The target is a DUF6898 domain-containing protein from Alphaproteobacteria: MKEVILEFIVHGSYVKVSAVDPVSGTEVSIVGDRKAEQSYLESVATKKLAMVLKKNAQVRGHGFSSDSC

The starting design is a 94-residue minibinder: SNESEAAGFLSREEMARESKGFVEFLRKNFPDPKSRREIERVERLAPEVVRELSEEAFGEVIRILTKLAQKYPEYEEEFQDFLEAMYDFLEKNQ

Backbone model:
Amino acid sequence: MKEVILEFIVHGSYVKVSAVDPVSGTEVSIVGDRKAEQSYLESVATKKLAMVLKKNAQVRGHGFSSDSC
Amino acid sequence: SNESEAAGFLSREEMARESKGFVEFLRKNFPDPKSRREIERVERLAPEVVRELSEEAFGEVIRILTKLAQKYPEYEEEFQDFLEAMYDFLEKNQ
């Protein structure tokens, strides 16, 4: 797939995983069990990012905020 | 709505209601006996997260739901929506 920036933030027994698309700057996050396989957690985060990017490409918010200023 | 117009986070009462609704969702969609036992544990733990702000209880909820999500990947979005709402609730109230 395309490049994705992943960040893992540990909160004791669970972890927050952020996925960022470097082209658009879009960021999503998921939470998961710290003991889960890292590849699983990465797939959940990247799948969520892909889903959000697809929705953003379809919706009219593409240039919305830059025009209103 | 009453308090959560554009904030994107839930009050304590809303989080409690959301948790009950999520447990009902789990019961409807995961009828097998092993899942039922895990769902009952989530039902007991959610009030500890909401009323007592227990990070330990939240960690257990995450562990249980992560295992369920691995078995039923078609519901992964619903699990993450709930977990993120609960995470945000805890951050707000700490």
């Amino acid at each position: 797939m395309k490049e994705v920036i992943l960040e893992f933030i540990v909160h004791g027994s669970y972890v927050k995983v952020s996925a960022v698309d470097p082209v658009s700057g879009t960021e999503v996050s998921i939470v998961g069990d710290r003991k889960a396989e890292q590849s699983y957690l990465e797939s959940v985060a990247t799948k969520k990012l892909a889903m959000v990017l697809k929705k953003n490409a379809q919706v009219r918010g593409h240039g919305f905020s830059s025009d209103s200023c | 709505s009453n308090e959560s117009e554009a904030a994107g986070f839930l009050s304590r009462e809303e989080m409690a209601r959301e948790s009950k609704g999520f447990v009902e969702f789990l019961r409807k969609n995961f009828p097998d006996p092993k899942s039922r036992r895990e769902i009952e544990r989530v039902e007991r733990l959610a009030p500890e997260v909401v009323r007592e702000l227990s990070e330990e209880a939240f960690g257990e909820v995450i562990r249980i739901l992560t295992k369920l999500a691995q078995k039923y990947p078609e519901y992964e979005e619903e699990f993450q929506d709930f977990l993120e709402a609960m995470y945000d609730f805890l951050e707000k109230n700490q």

The site on the target spans strand residues H11, Y14, K16 and S29 to D33, loop residues S13 and A36, and a helical face bearing Y40, V44, K48 and M51. The binder meets it with helices 4 and 5. All structures and binding outcomes here come from computation, and none has been measured. Each mutant is built on the incumbent, the best design so far, and compared with it.

The first mutant pairs G59H with T66R in helix 4. G59 grazes target S13 and Y14, while T66 rests on target D33 and hydrogen bonds to its backbone. Predicted affinity decreases. H59 bonds to target S13 and D33, but R66 lies against target A36 and Y40, and binder Q70 loses Y40. The lost backbone bond may outweigh the gains.

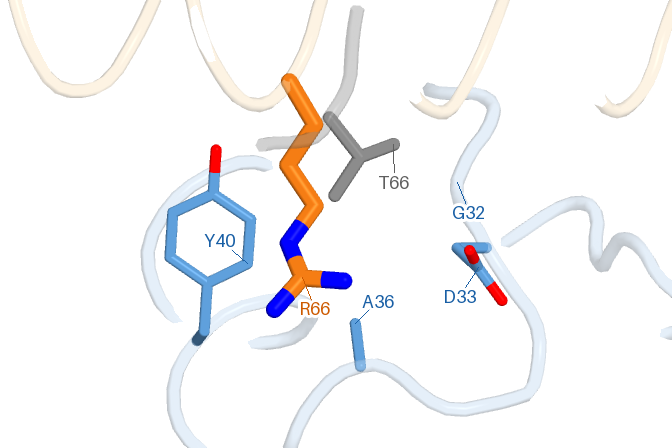
T66R is shown with target G32, D33, A36 and Y40, with the old side chain gray, the new one orange and target residues blue. These views use one predicted model apiece and draw its polar contacts as dashes; some don't hold up in repeat predictions, and the text doesn't count them.

P47V changes a helix 3 residue with no lasting target contact, and E76V a helix 5 residue lying against target V44. The mutant scores above the starting design and becomes the incumbent. V47 stays off the target and V76 only brushes target Y40 and V44, so new contacts do not explain the gain.

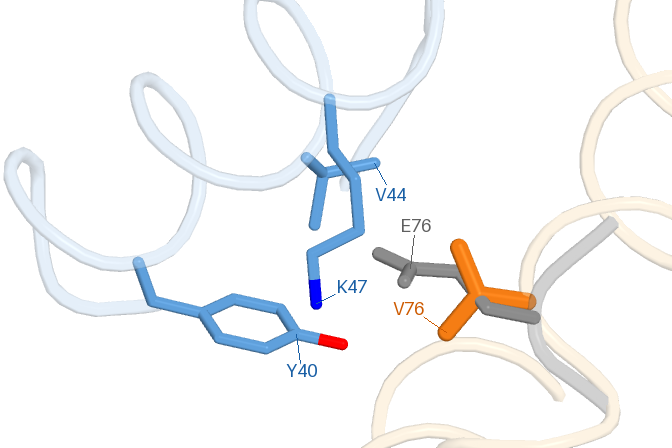
E76V is shown with target Y40, V44 and K47.

E55D, F58W and R63Q come together in helix 4, where E55 grazes target Y14, F58 leans on that ring and R63 lies against target D33. The combination is predicted to be deleterious. W58 and Q63 keep those partners, D55 has none, and binder Y87 stops packing against target H11. The larger indole may disturb the fit around Y14, though its effect is not isolated.

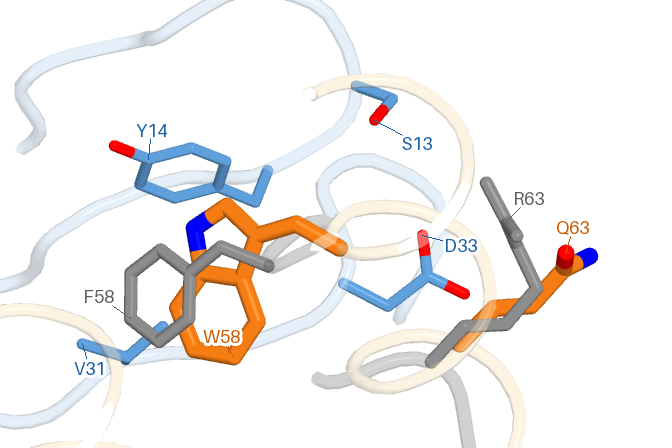
F58W and R63Q appear beside target S13, Y14, V31 and D33.

I62M alters the helix 4 residue nestled against target Y14, V31 and G32, and V76Y replaces a light contact with target Y40 and V44. This mutant scores far below the incumbent. No reliable bound arrangement emerges, so there are no new contacts to interpret or to assign to either substitution.

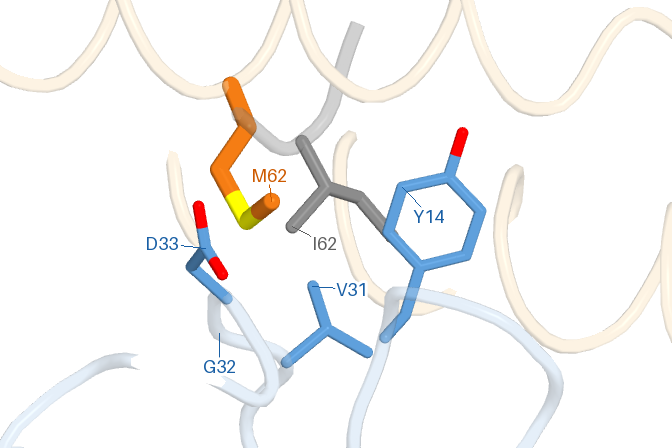
I62M is shown with target Y14, V31, G32 and D33.

Q70W and Q80M replace two glutamines. Q70 in helix 4 touches target Y40, while Q80 in helix 5 contacts target I30 and hydrogen bonds to the backbone of target V31. Predicted affinity decreases sharply. W70 bonds to Y40 and M80 lies among target I30, V44 and K48, but the binder shifts, parting its T66 from target D33 and its L83 from V31. Methionine cannot reproduce the amide's backbone bond, which may help hold the binder in register.

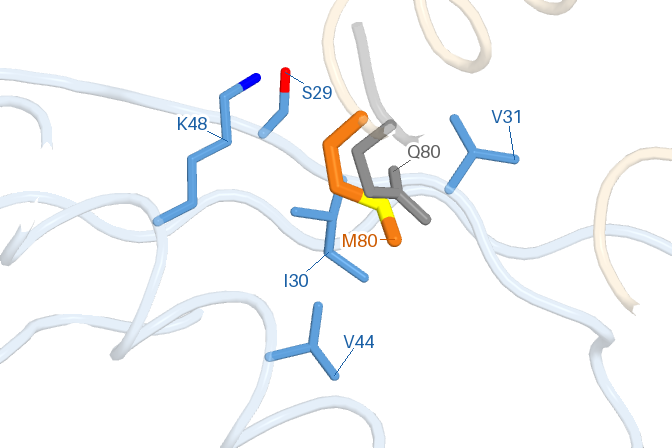
Q80M appears among target S29, I30, V31, V44 and K48.

V76T puts a hydroxyl in place of a methyl on the binder valine that skims target Y40 and V44. It is predicted to be neutral, and V76 stays. T76 settles against V44, while binder Y87 loses its hydrogen bond to target H11. This peripheral position seems to accept either small branched side chain.

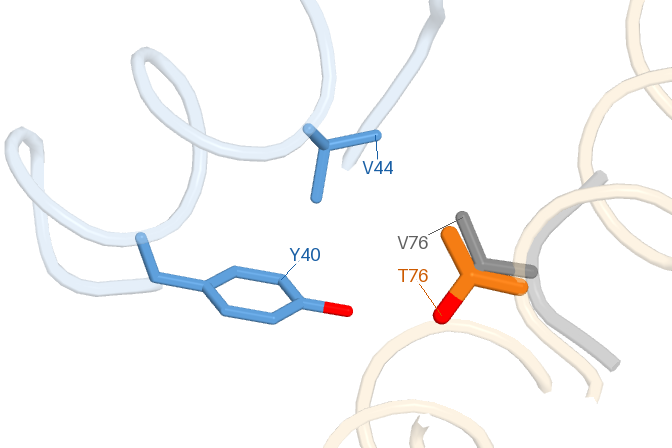
V76T is shown with target Y40 and V44.

F58L, I62L and R63K change the helix 4 residues that together cover target Y14, V31, G32 and D33. The mutant scores far below the incumbent. L58 and K63 lose steady contact, L62 retains only Y14, and binder T66 lets go of D33. Each substitution preserves chemical class, so the loss suggests that side-chain shape matters on this strand surface.

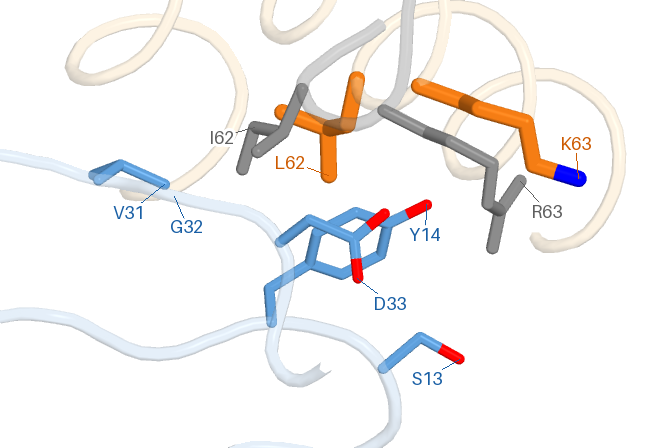
I62L and R63K appear beside target S13, Y14, V31, G32 and D33.

G59L, R63T and Q70K also fall in helix 4, where G59 sits near target S13 and Y14, R63 meets target D33 and Q70 meets target Y40. The set is predicted to be strongly deleterious. L59 now touches D33, T63 disengages and K70 keeps Y40. Binder T66 trades D33 and its backbone bond for Y40, possibly because added bulk at 59 displaces the helix.

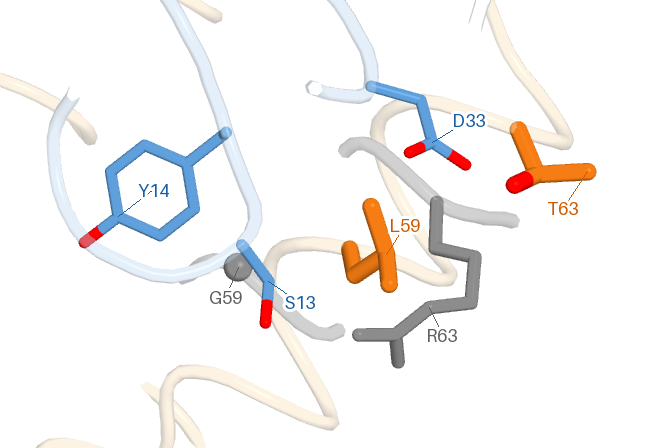
G59L and R63T are shown with target S13, Y14 and D33.

E84D shortens the helix 5 side chain that forms a salt bridge with target K48. Predicted affinity decreases. D84 still makes the bridge, so the contacts offer no clear explanation. Aspartate's weaker preference for helices is one possible cause.

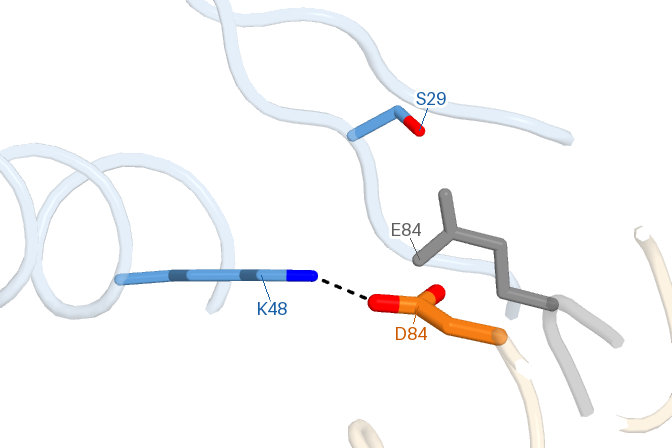
E84D is shown with target S29 and K48.

F58H exchanges the binder ring lying against target Y14 for a smaller, more polar one. The mutant scores below the incumbent. H58 still meets Y14, but binder Y87 loses both its packing and its hydrogen bond with target H11. A six-membered ring at 58 may better support this aromatic cluster.

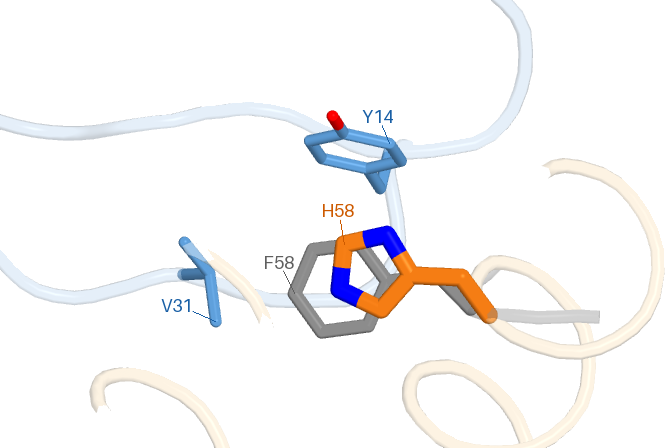
F58H appears beside target Y14 and V31.

I62V trims one carbon from the binder side chain facing target Y14, V31 and G32. Predicted affinity increases, and the mutant takes over as incumbent. V62 keeps the same partners, and binder F58 now reaches V31 too. Target G32 has no side chain and permits a close approach, so a compact branched residue probably lets the helix sit more snugly.

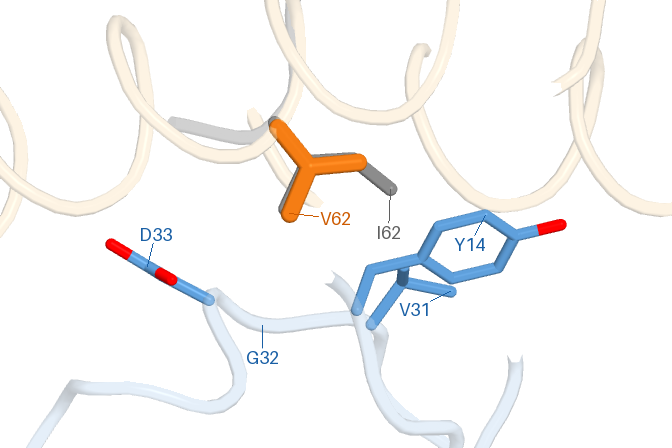
I62V is shown with target Y14, V31, G32 and D33.

R17Q in helix 2 accompanies E84V and E91R in helix 5. Neither R17 nor E91 has a steady target contact, while E84 pairs with target K48. The combination is predicted to be beneficial, and all three substitutions are carried forward. Q17 remains off the interface, V84 exchanges the salt bridge for nonpolar contact with target I30, and R91 lies along target H11, hydrogen bonding to it and to target Y14. Either helix 5 change could account for the gain.

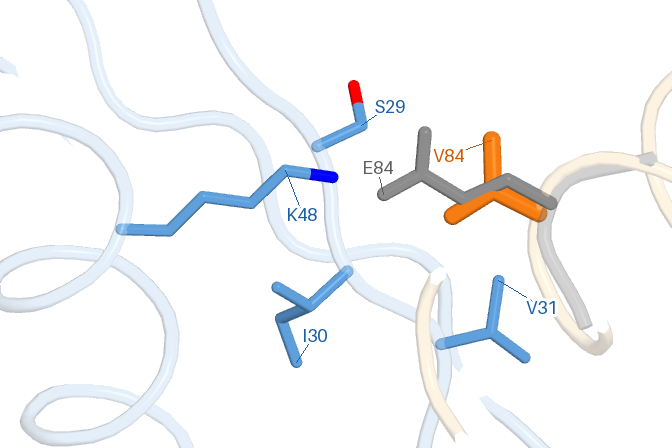
E84V appears among target S29, I30, V31 and K48.

Q70K, this time alone, adds a charge to the binder position resting on target Y40. Predicted affinity is essentially unchanged, so Q70 is retained. Lysine keeps the contact, presumably through its aliphatic stem. This points toward G59L or R63T in the earlier loss, although the background now differs.

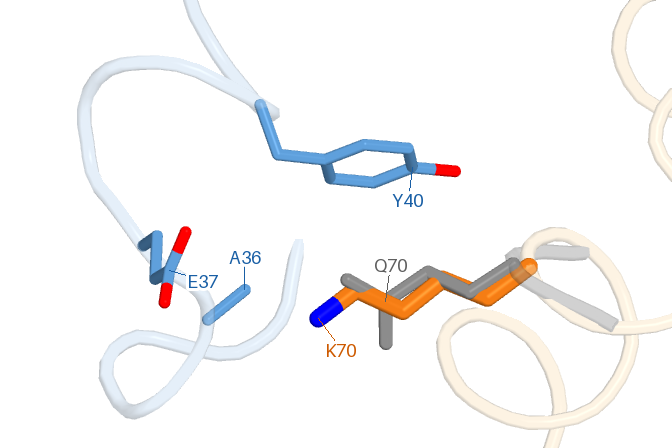
Q70K is shown with target A36, E37 and Y40.

V62I, V84E and R91E restore three starting residues. V62 covers target Y14, V31 and G32, V84 touches target I30, and R91 bonds to target H11 and Y14. The mutant scores far below the incumbent. I62 keeps the same partners and E84 regains target K48, but E91 makes no steady contact, and target V31 loses binder F58 while regaining binder L83. Since Q17 is still present, the recent gains likely stem from the interface substitutions.

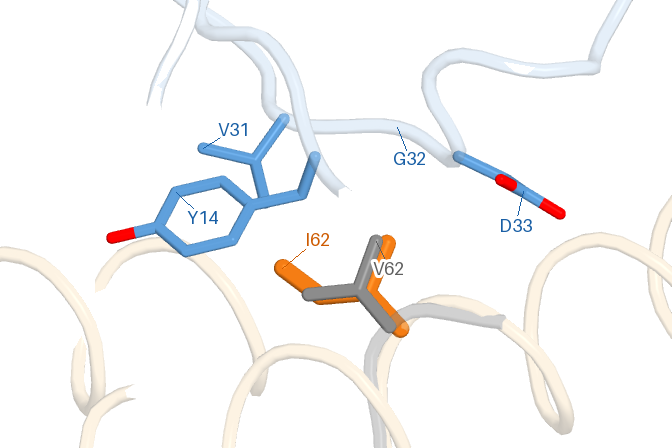
V62I appears beside target Y14, V31, G32 and D33.

F58Y adds a hydroxyl to the binder ring on target Y14 and V31, and R91K replaces the arginine bonded to target H11 and Y14. The pair is predicted to be neutral and is not kept. Y58 preserves the packing and K91 the hydrogen bonds, suggesting that a similar ring and another long donor can fill these roles.

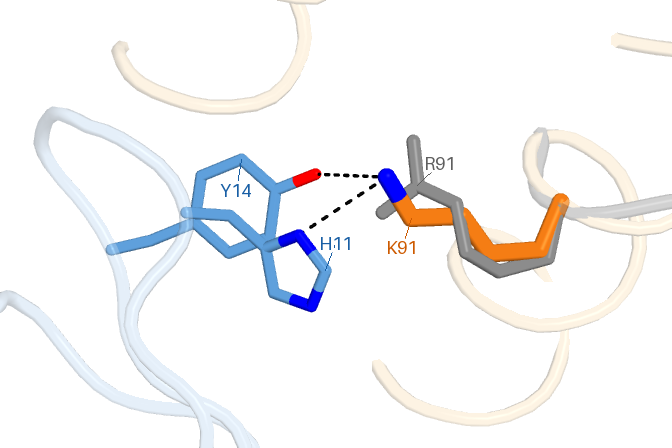
R91K is shown with target H11 and Y14.

E5L, off the interface in helix 1, comes with Y87F and R91Q. Y87 lies among target H11, Y14, K16 and V31 and bonds to H11, while R91 bonds to H11 and Y14. The mutant scores level with the incumbent, which stays. F87 keeps the packing and Q91 only skims H11. With those hydrogen bonds gone at little apparent cost, the ring at 87 seems to matter more than its hydroxyl.

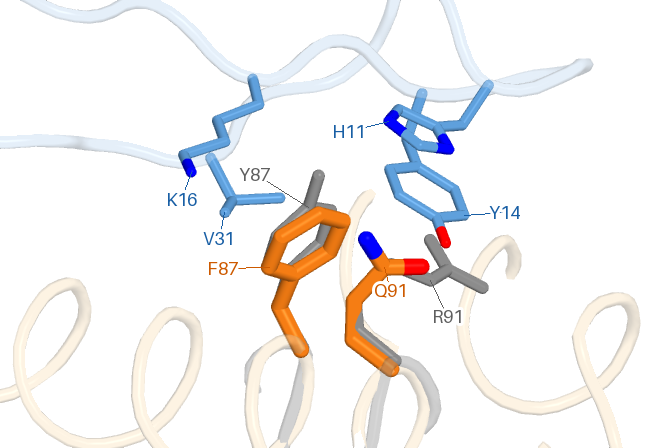
Y87F and R91Q appear among target H11, Y14, K16 and V31.

G8A changes a binder loop with no steady target contact. It comes with V62A, at the contact with target Y14, V31 and G32, and A69G, where helix 4 grazes target Y40. Predicted affinity holds steady, and the incumbent remains. A62 touches the strands only lightly, while binder L83 regains V31, which may offset the lost packing.

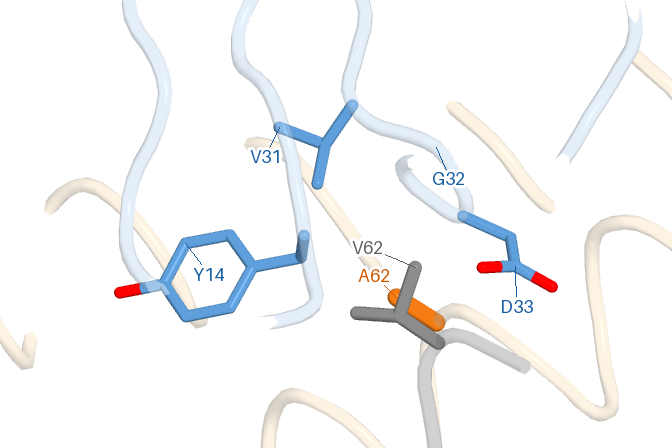
V62A is shown with target Y14, V31, G32 and D33.

E55P, R63E and V84M replace binder residues that respectively hydrogen bond to target Y14, rest on target D33 and touch target I30. The set is predicted to be neutral and is not adopted. P55 merely brushes Y14, and binder R91 loses its hydrogen bonds. E63 sits near the like charge of D33 but forms a salt bridge with target K35, and M84 spans target S29 and I30. Gains and losses plausibly cancel.

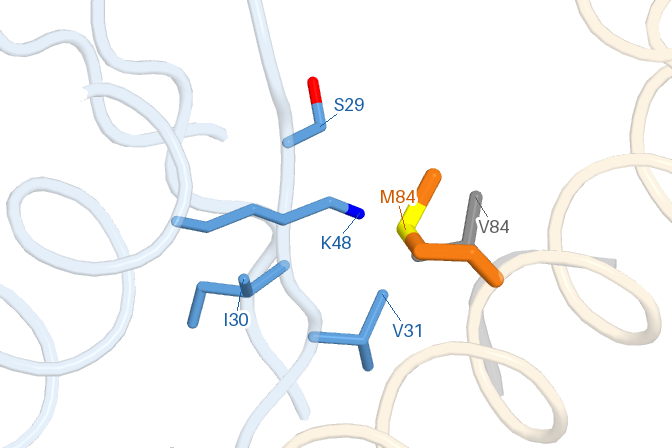
V84M appears among target S29, I30, V31 and K48.

The best design overall carries R17Q, P47V, I62V, E76V, E84V and E91R. It scores far above the start, and its interface is predicted with confidence.

Its sequence is: SNESEAAGFLSREEMAQESKGFVEFLRKNFPDPKSRREIERVERLAVEVVRELSEEAFGEVVRILTKLAQKYPEYVEEFQDFLVAMYDFLRKNQ

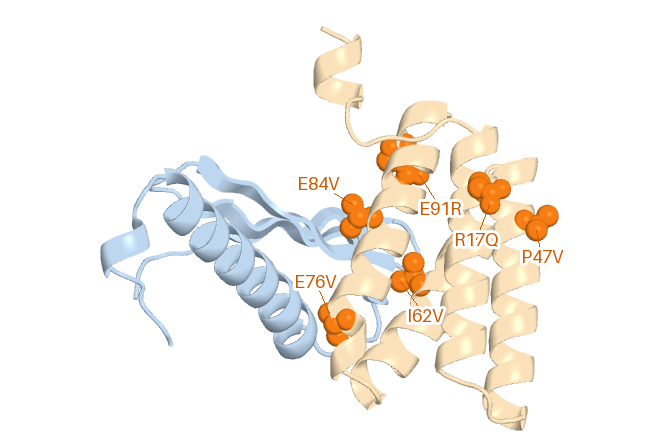
The final complex is shown with the target pale blue, the binder pale orange and side chains that differ from the start as orange spheres.

The predictions favor a binder that covers target Y14, V31 and G32 with closely fitting side chains. On the binder, this means phenylalanine or tyrosine at 58, either of those rings at 87, and a compact residue at 62, where valine outperforms isoleucine and alanine is tolerated in combination. They also favor keeping T66 and Q80, which hydrogen bond to the target backbone at D33 and V31. Every mutant seen to lose the T66 bond scores lower, though each carries several substitutions.

Along helix 5, the favored designs have valine or threonine at 76, valine or methionine at 84 against target I30, and arginine, lysine or glutamine at 91 near target H11. The salt bridge to target K48 appears dispensable, and binder position 70 accepts glutamine or lysine against target Y40. The predictions argue directly against histidine at 58 and aspartate at 84. On the weaker evidence of combined substitutions, they also disfavor bulk at 59, leucine or tryptophan at 58, leucine or methionine at 62, tryptophan at 70 and tyrosine at 76.